# Minibinder mutations against 26S proteasome non-ATPase regulatory subunit 8

The target was 26S proteasome non-ATPase regulatory subunit 8 from Ascaridoidea.

Target sequence: MQKLDVIHKKLLDEWKKDEKRDLKLVGRILQDAKDAMNNMDSLKGLSDAALVTIHRDLFEIDALYAALRADFDGFHEAITIVLNFYESYSSGGESPNKYLMIGLDLMYLLATNHLAEFHMLLERVDQSIQQSNPYISTPVKLEQSLIEGVYNKVVALILSSHPPPSPFFSATSALLISPSSLPPLLNSNVFT

Starting binder sequence: MSELEKELDELIEEAVEVKLEAMENGDSDELLKKWFRVVLRMMKVLFKMQREKEKEEEEEEEQ

Folding the sequences together gives this model.
Amino acid sequence: MQKLDVIHKKLLDEWKKDEKRDLKLVGRILQDAKDAMNNMDSLKGLSDAALVTIHRDLFEIDALYAALRADFDGFHEAITIVLNFYESYSSGGESPNKYLMIGLDLMYLLATNHLAEFHMLLERVDQSIQQSNPYISTPVKLEQSLIEGVYNKVVALILSSHPPPSPFFSATSALLISPSSLPPLLNSNVFT
Amino acid sequence: MSELEKELDELIEEAVEVKLEAMENGDSDELLKKWFRVVLRMMKVLFKMQREKEKEEEEEEEQ
């Protein structure tokens, strides 16, 4: 079995190709990397810092690969590992992909109607970054646009069927239309 | 507003329309896949915007 640092370099070289990357090859390299992580001979001679960096890079790409393939279980597993790395190893310097990964998870949590988790994750990001980093501000804007879109749809339905609502009714309707009331995606549909 | 910012706003509206369709017609694997395709296009736009910002900062430092 190849050493983990060799597999890591192969993955990065293929990932750099962007639109020219061979996704089947990426999948095979990712599987080789996961197998190597479970083999002590593949890990020999690597410092703890190198292992942390390699594992972080591998799971960042694993999450992106899963997203490109619409593998939502694979995405959830990989992104959870990545975000735990950011929490556990923040003193060693930030990944350049940190906010891209957080943004993807925020978008996933919106899609799956996990709004409590969305806000919990968002609260872990500094307010200055929430305003200045487009990877974070865009999911926030998307949530606001979803709330407004749902509200406008319900109001239009009410106006076509009923007299205009009172100011009190409008406030009540906003509470009833919260994104948490949207149907959740069915797990069996996501996993096929 | 930049061309990329306009494209981002259009993608946000597209994602909203996908979620509204899911509310009306029920969730499905196809709608979740469609939503994620829009999200991935957003991430490409965001990456381009960050690249342009970095180029502008480099040019200002050289002046």

All structures and binding effects described here were predicted by computation, and none was measured in a laboratory.

## E24T + K33R + L46M

The calculation rated E24T + K33R + L46M about level with the starting design, which was kept. On binder helix 1, T24 replaced a salt bridge to target K153 with a hydrogen bond. On helix 2, R33 lay against target A70 and F72 as the lysine had, while M46 kept target P134 and Y135 and added T138. Each new side chain preserved its old partners, which may explain the tie.

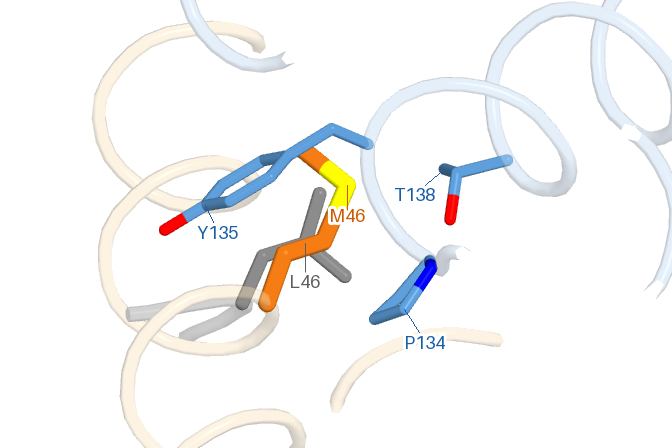
L46M beside target P134, Y135 and T138, with the old side chain in gray, the new one in orange and target residues in blue. The close-ups each come from a single predicted structure, whose polar contacts are dashed; only those that persist from model to model count as bonds in the text.

## D9I + L20Q + E24R

D9I + L20Q + E24R was strongly disfavored by the calculation. All three helix 1 positions disengaged: the binder lost its salt bridges from D9 to target K141 and from E24 to target K153, along with the contact of L20 with target G149 and V150. Isoleucine cannot pair with a lysine's charge and arginine should repel it, so electrostatics probably contributed.

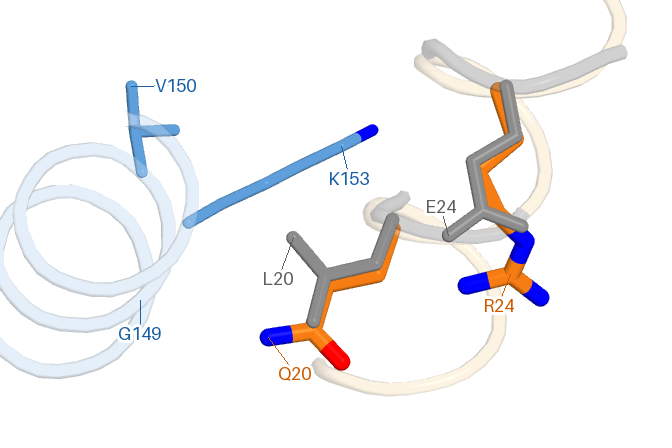
L20Q + E24R near target G149, V150 and K153.

## I12V + E24H + F36L

The calculation also weighed heavily against I12V + E24H + F36L. The shorter V12 no longer reached target T138, and H24 touched target K153 without a salt bridge. On helix 2, L36 kept target F72 but lost Y108. The binder settled in a different position, perhaps because its hold had loosened on both helices.

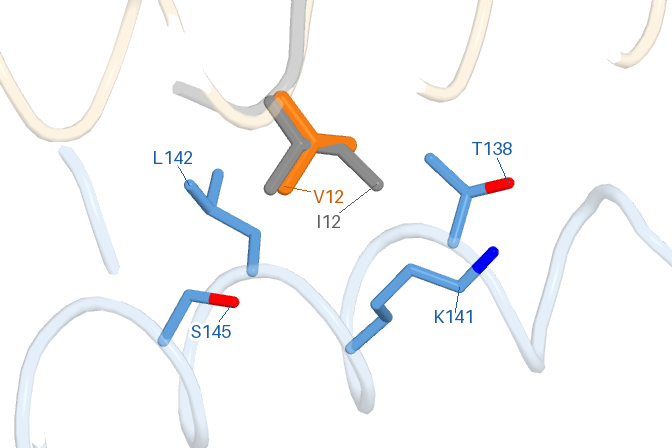
I12V with target T138, K141, L142 and S145.

## K19L + M23R + F47E

K19L + M23R + F47E was favored by the calculation and became the best design so far. On helix 1, K19 had hydrogen-bonded to target N113 and the backbone of A111; L19 instead made nonpolar contact with target A111 and L146. Binder residue 23 moved from target V150 to L146 as the binder repositioned, while residue 47 on helix 2 only grazed target Y135 before and after. Leucine may suit this greasy patch better than a charged lysine, though its effect was not isolated.

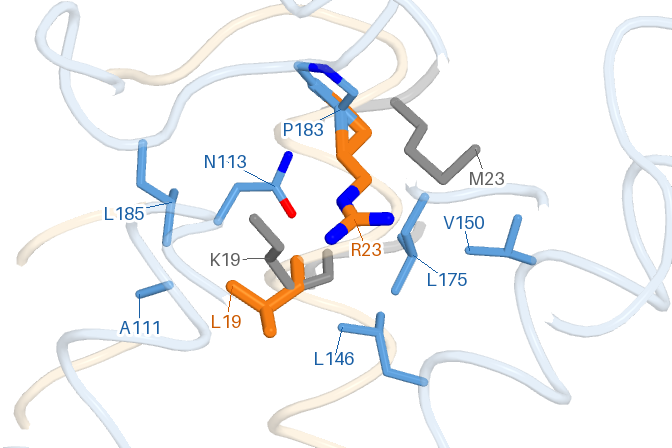
K19L + M23R among target residues including A111, N113, L146 and V150.

## D9E + L32M + M43G

D9E + L32M + M43G was disfavored relative to the best design so far. E9 kept the charge but lost the salt bridge to target K141, and M32 met target F72 as leucine had. In helix 2, M43 had nestled against target L100, L104 and Y135, whereas G43 only brushed Y135. Glycine leaves such a hydrophobic site unfilled and tends to destabilize helices, making it a plausible culprit.

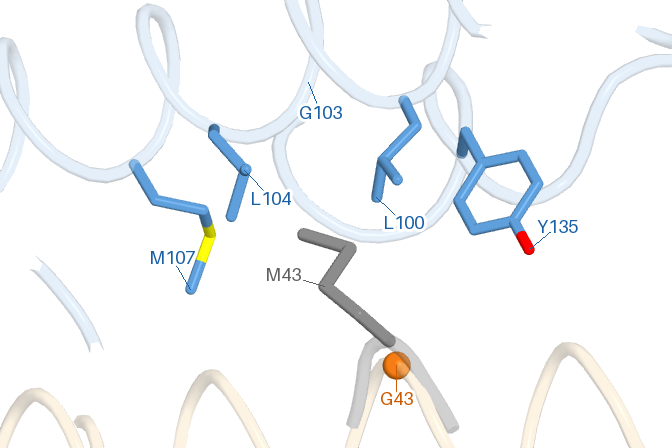
M43G with target L100, G103, L104, M107 and Y135.

## L46A

The calculation favored L46A, and this mutant became the best design so far. A46, on helix 2, still touched target P134 and Y135 but gave up T138. Meanwhile binder M43 gained target G103 and M107, and binder L8 took over from I12 at target T138. The small side chain may have let helix 2 sit closer, seating M43 more fully.

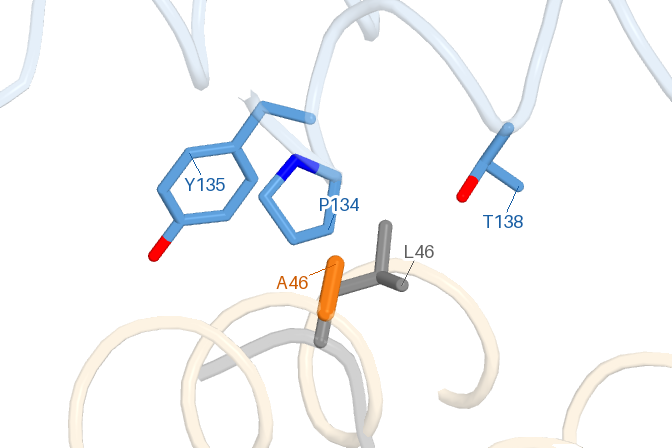
L46A beside target P134, Y135 and T138.

## L8Y + F36T + M49E

L8Y + F36T + M49E was disfavored by a wide margin. Binder F36 had spanned target A67, A70, F72 and F75, but T36 reached only A70. Y8 merely skimmed target P134 and T138, and E49 stayed on target P134. The binder shifted, and its L40 and M43 lost contacts too. Threonine was probably too small and polar to replace the ring in that hydrophobic pocket.

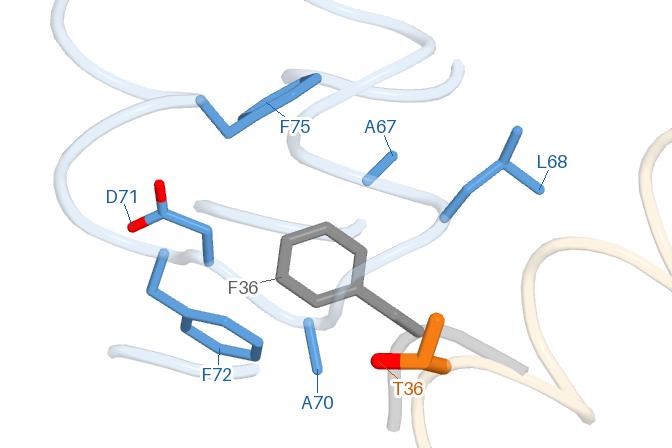
F36T with target residues including A67, A70, F72 and F75.

## F36A + L40P + M49H

The calculation strongly disfavored F36A + L40P + M49H and could not place the binder reliably, so no new contacts could be read. Alanine removed the binder's ring at 36, and proline replaced a leucine that had rested on target A67 and L68. Proline also interrupts backbone hydrogen bonding and may have distorted helix 2. The part played by H49, at a position previously beside target P134, was unclear.

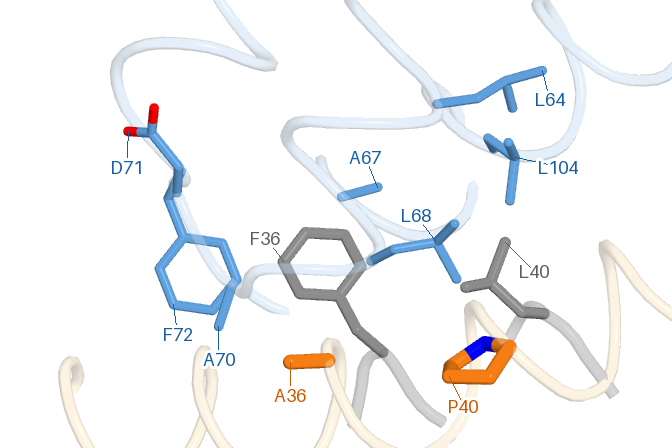
F36A + L40P near target residues including A67, L68, A70 and F72.

## L8Q + L32K + K53Q

L8Q + L32K + K53Q was favored by the calculation and was carried forward as the best design so far. On helix 1, Q8 added a hydrogen bond to target T138. On helix 2, K32 kept target F72 and gained F191, while Q53 kept the hydrogen bond to the backbone of target S132 and added P134. Binder L31 and D27 also engaged target F191 and T192, respectively. Lysine's hydrocarbon stem can lie along aromatic rings with its charge exposed, which may have helped recruit the target's terminal loop, but the three mutations shared the credit.

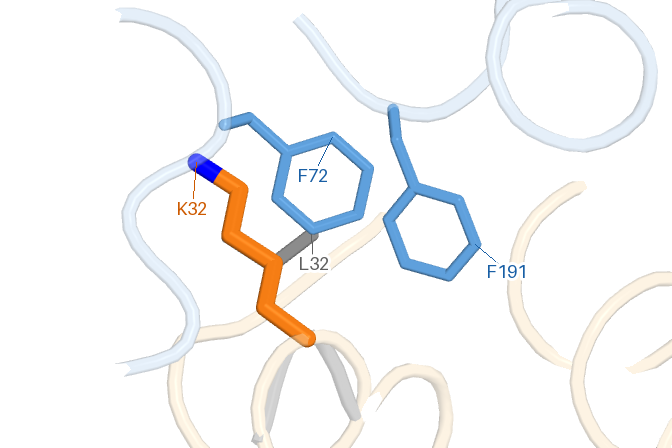
L32K with target F72 and F191.

## D27Q

D27Q was neither favored nor disfavored by the calculation and was not adopted. In the loop between the binder's helices, D27 had touched target F191 and hydrogen-bonded to the backbone of T192. Q27 only grazed target F72 and A111, and binder L19 and A22 lost F191 as well. The tie suggested that these contacts with the target's tail mattered less than they appeared to.

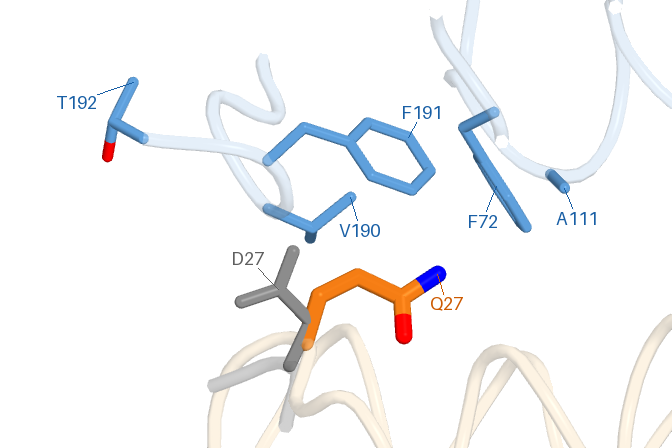
D27Q with target F72, A111, V190, F191 and T192.

## Q8L + K32M + F36M

The calculation disfavored Q8L + K32M + F36M. L8 gave up the hydrogen bond to target T138, M32 lost target F191, and M36 kept target A67, A70 and F72 but not F75. Flexible methionine may fill that pocket less well than a flat ring, although the other mutations also undid part of the earlier favorable set.

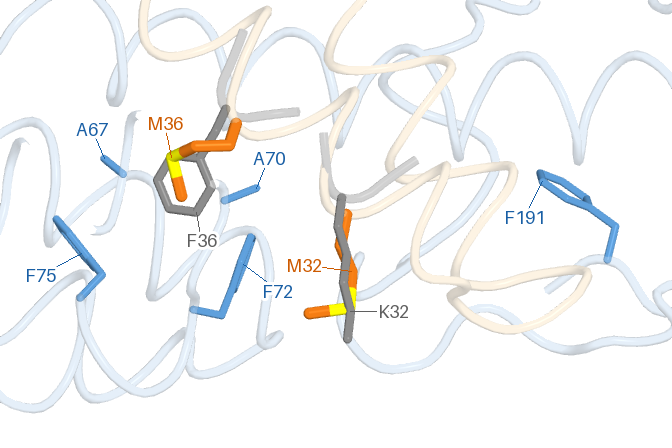
F36M + K32M with target A67, A70, F72, F75 and F191.

## R23H + K33E + K44R

R23H + K33E + K44R left the calculation essentially indifferent, and the best design so far stood. Binder R23 had hydrogen-bonded to target N113 and touched V190, whereas H23 found no lasting partner. E33 still met target A70 despite the charge reversal. Binder K44 had formed salt bridges with target D18 and E19, and R44 kept the one to D18. These positions appeared fairly tolerant.

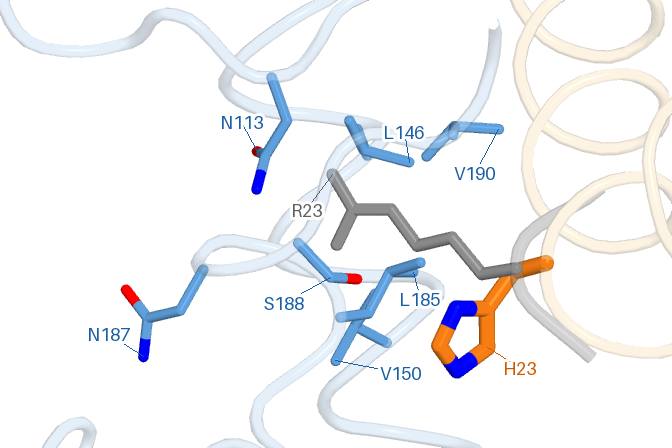
R23H among target residues including N113, L146, V150 and V190.

## E24L + K33W + A46F

E24L + K33W + A46F was heavily disfavored by the calculation. L24 touched target K153 but could not form the salt bridge. W33 added target R69 and F46 added target T138, yet binder Q8 and M42 lost their packing with T138. The ring at 46 may have crowded its neighbors, consistent with the earlier gain from alanine, though methionine had been tolerated there in another combination.

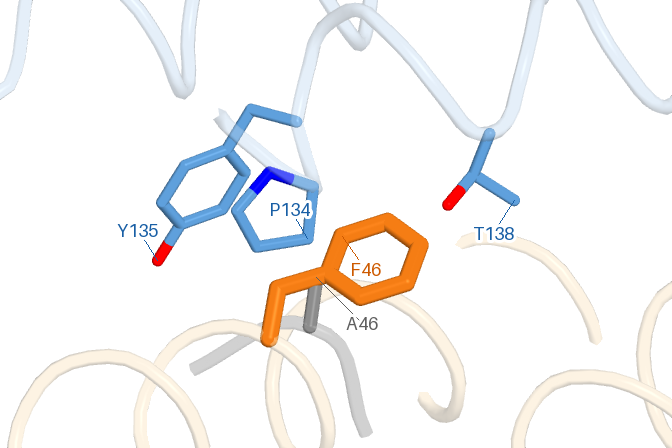
A46F beside target P134, Y135 and T138.

## D27Q + V39L + E47M

The calculation went against D27Q + V39L + E47M. Q27 traded the target's tail for F72 and a hydrogen bond to the backbone of target A111. On helix 2, L39 added target L104 to M107, and M47 met target Y135 more fully, but binder Q8 and I12 lost packing with target T138. Since D27Q alone had been neutral, the added hydrophobic bulk on helix 2 was suspect, although the contacts offered no clear explanation.

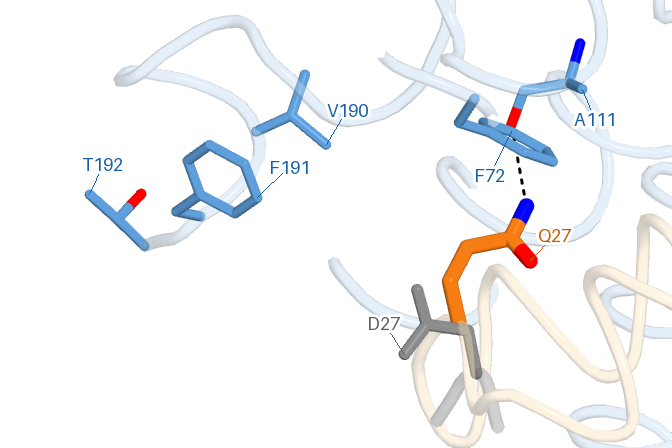
D27Q with target F72, A111, V190, F191 and T192.

## E24Y + F36R + K44E

E24Y + F36R + K44E was disfavored by the calculation. Y24 touched target K153 without a salt bridge. R36 hydrogen-bonded to the backbone of target L68 but left A67, F72 and F75. E44 lost contact with target D18 and E19, as expected between like charges. The new hydrogen bond probably could not repay the lost aromatic packing and charge pairs.

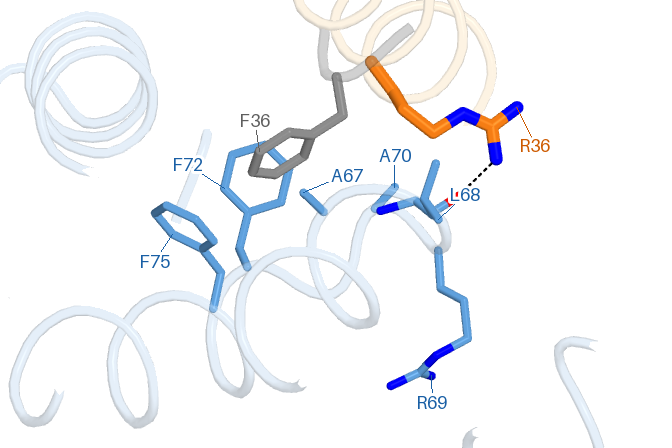
F36R with target A67, L68, R69, A70, F72 and F75.

## L20T

The calculation showed no real preference on L20T, so leucine was retained. On helix 1, L20 had lain across target L146, G149, V150 and K153, while T20 made no persistent contact. The contacts did not explain the tie. It hinted that the earlier mutant containing L20Q had suffered mainly from its other mutations.

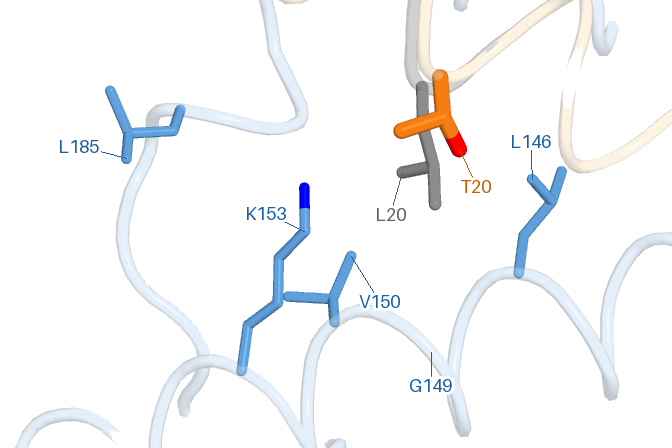
L20T near target L146, G149, V150, K153 and L185.

## The resulting design

The best design overall carried L8Q + K19L + M23R + L32K + L46A + F47E + K53Q. The calculation favored it strongly over the start and predicted its interface with confidence.

Final binder sequence: MSELEKEQDELIEEAVEVLLEARENGDSDELKKKWFRVVLRMMKVAEKMQREQEKEEEEEEEQ

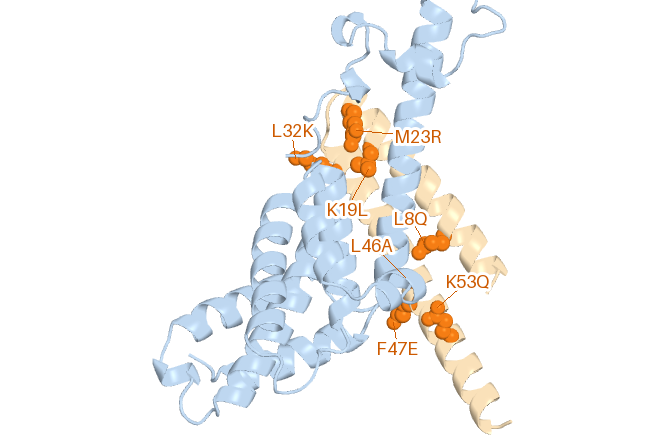
The whole final complex, with the target in pale blue, the binder in pale orange and side chains that differ from the start as orange spheres.

## What this target wants from a binder

The predictions favored a hydrophobic face across both binder helices. On helix 2, F36 filled the pocket of target A67, A70, F72 and F75, and M43 met target L100, G103, L104, M107 and Y135, supported by binder W35, V39 and L40. On helix 1, I12, V16 and L19 covered the target surface around L142 and L146. Position 46 did best with small alanine against target P134 and Y135, the only gain traced to a single mutation.

Around that core, the favored design placed polar partners: binder Q8 at target T138, Q53 at the backbone of target S132, E24 at target K153, and a positive residue 44 at target D18 and E19. Threonine at 24 was tolerated when it kept a hydrogen bond. Binder K32 reached target F72 and F191, while positions 20, 23, 27 and 33 accepted some change.

The predictions argued against replacing binder F36, putting proline at 40 or glycine at 43, adding a bulky ring at 46, or facing the target's charges with like charges. These warnings all came from combined mutants, so the blame on any single residue remained an inference.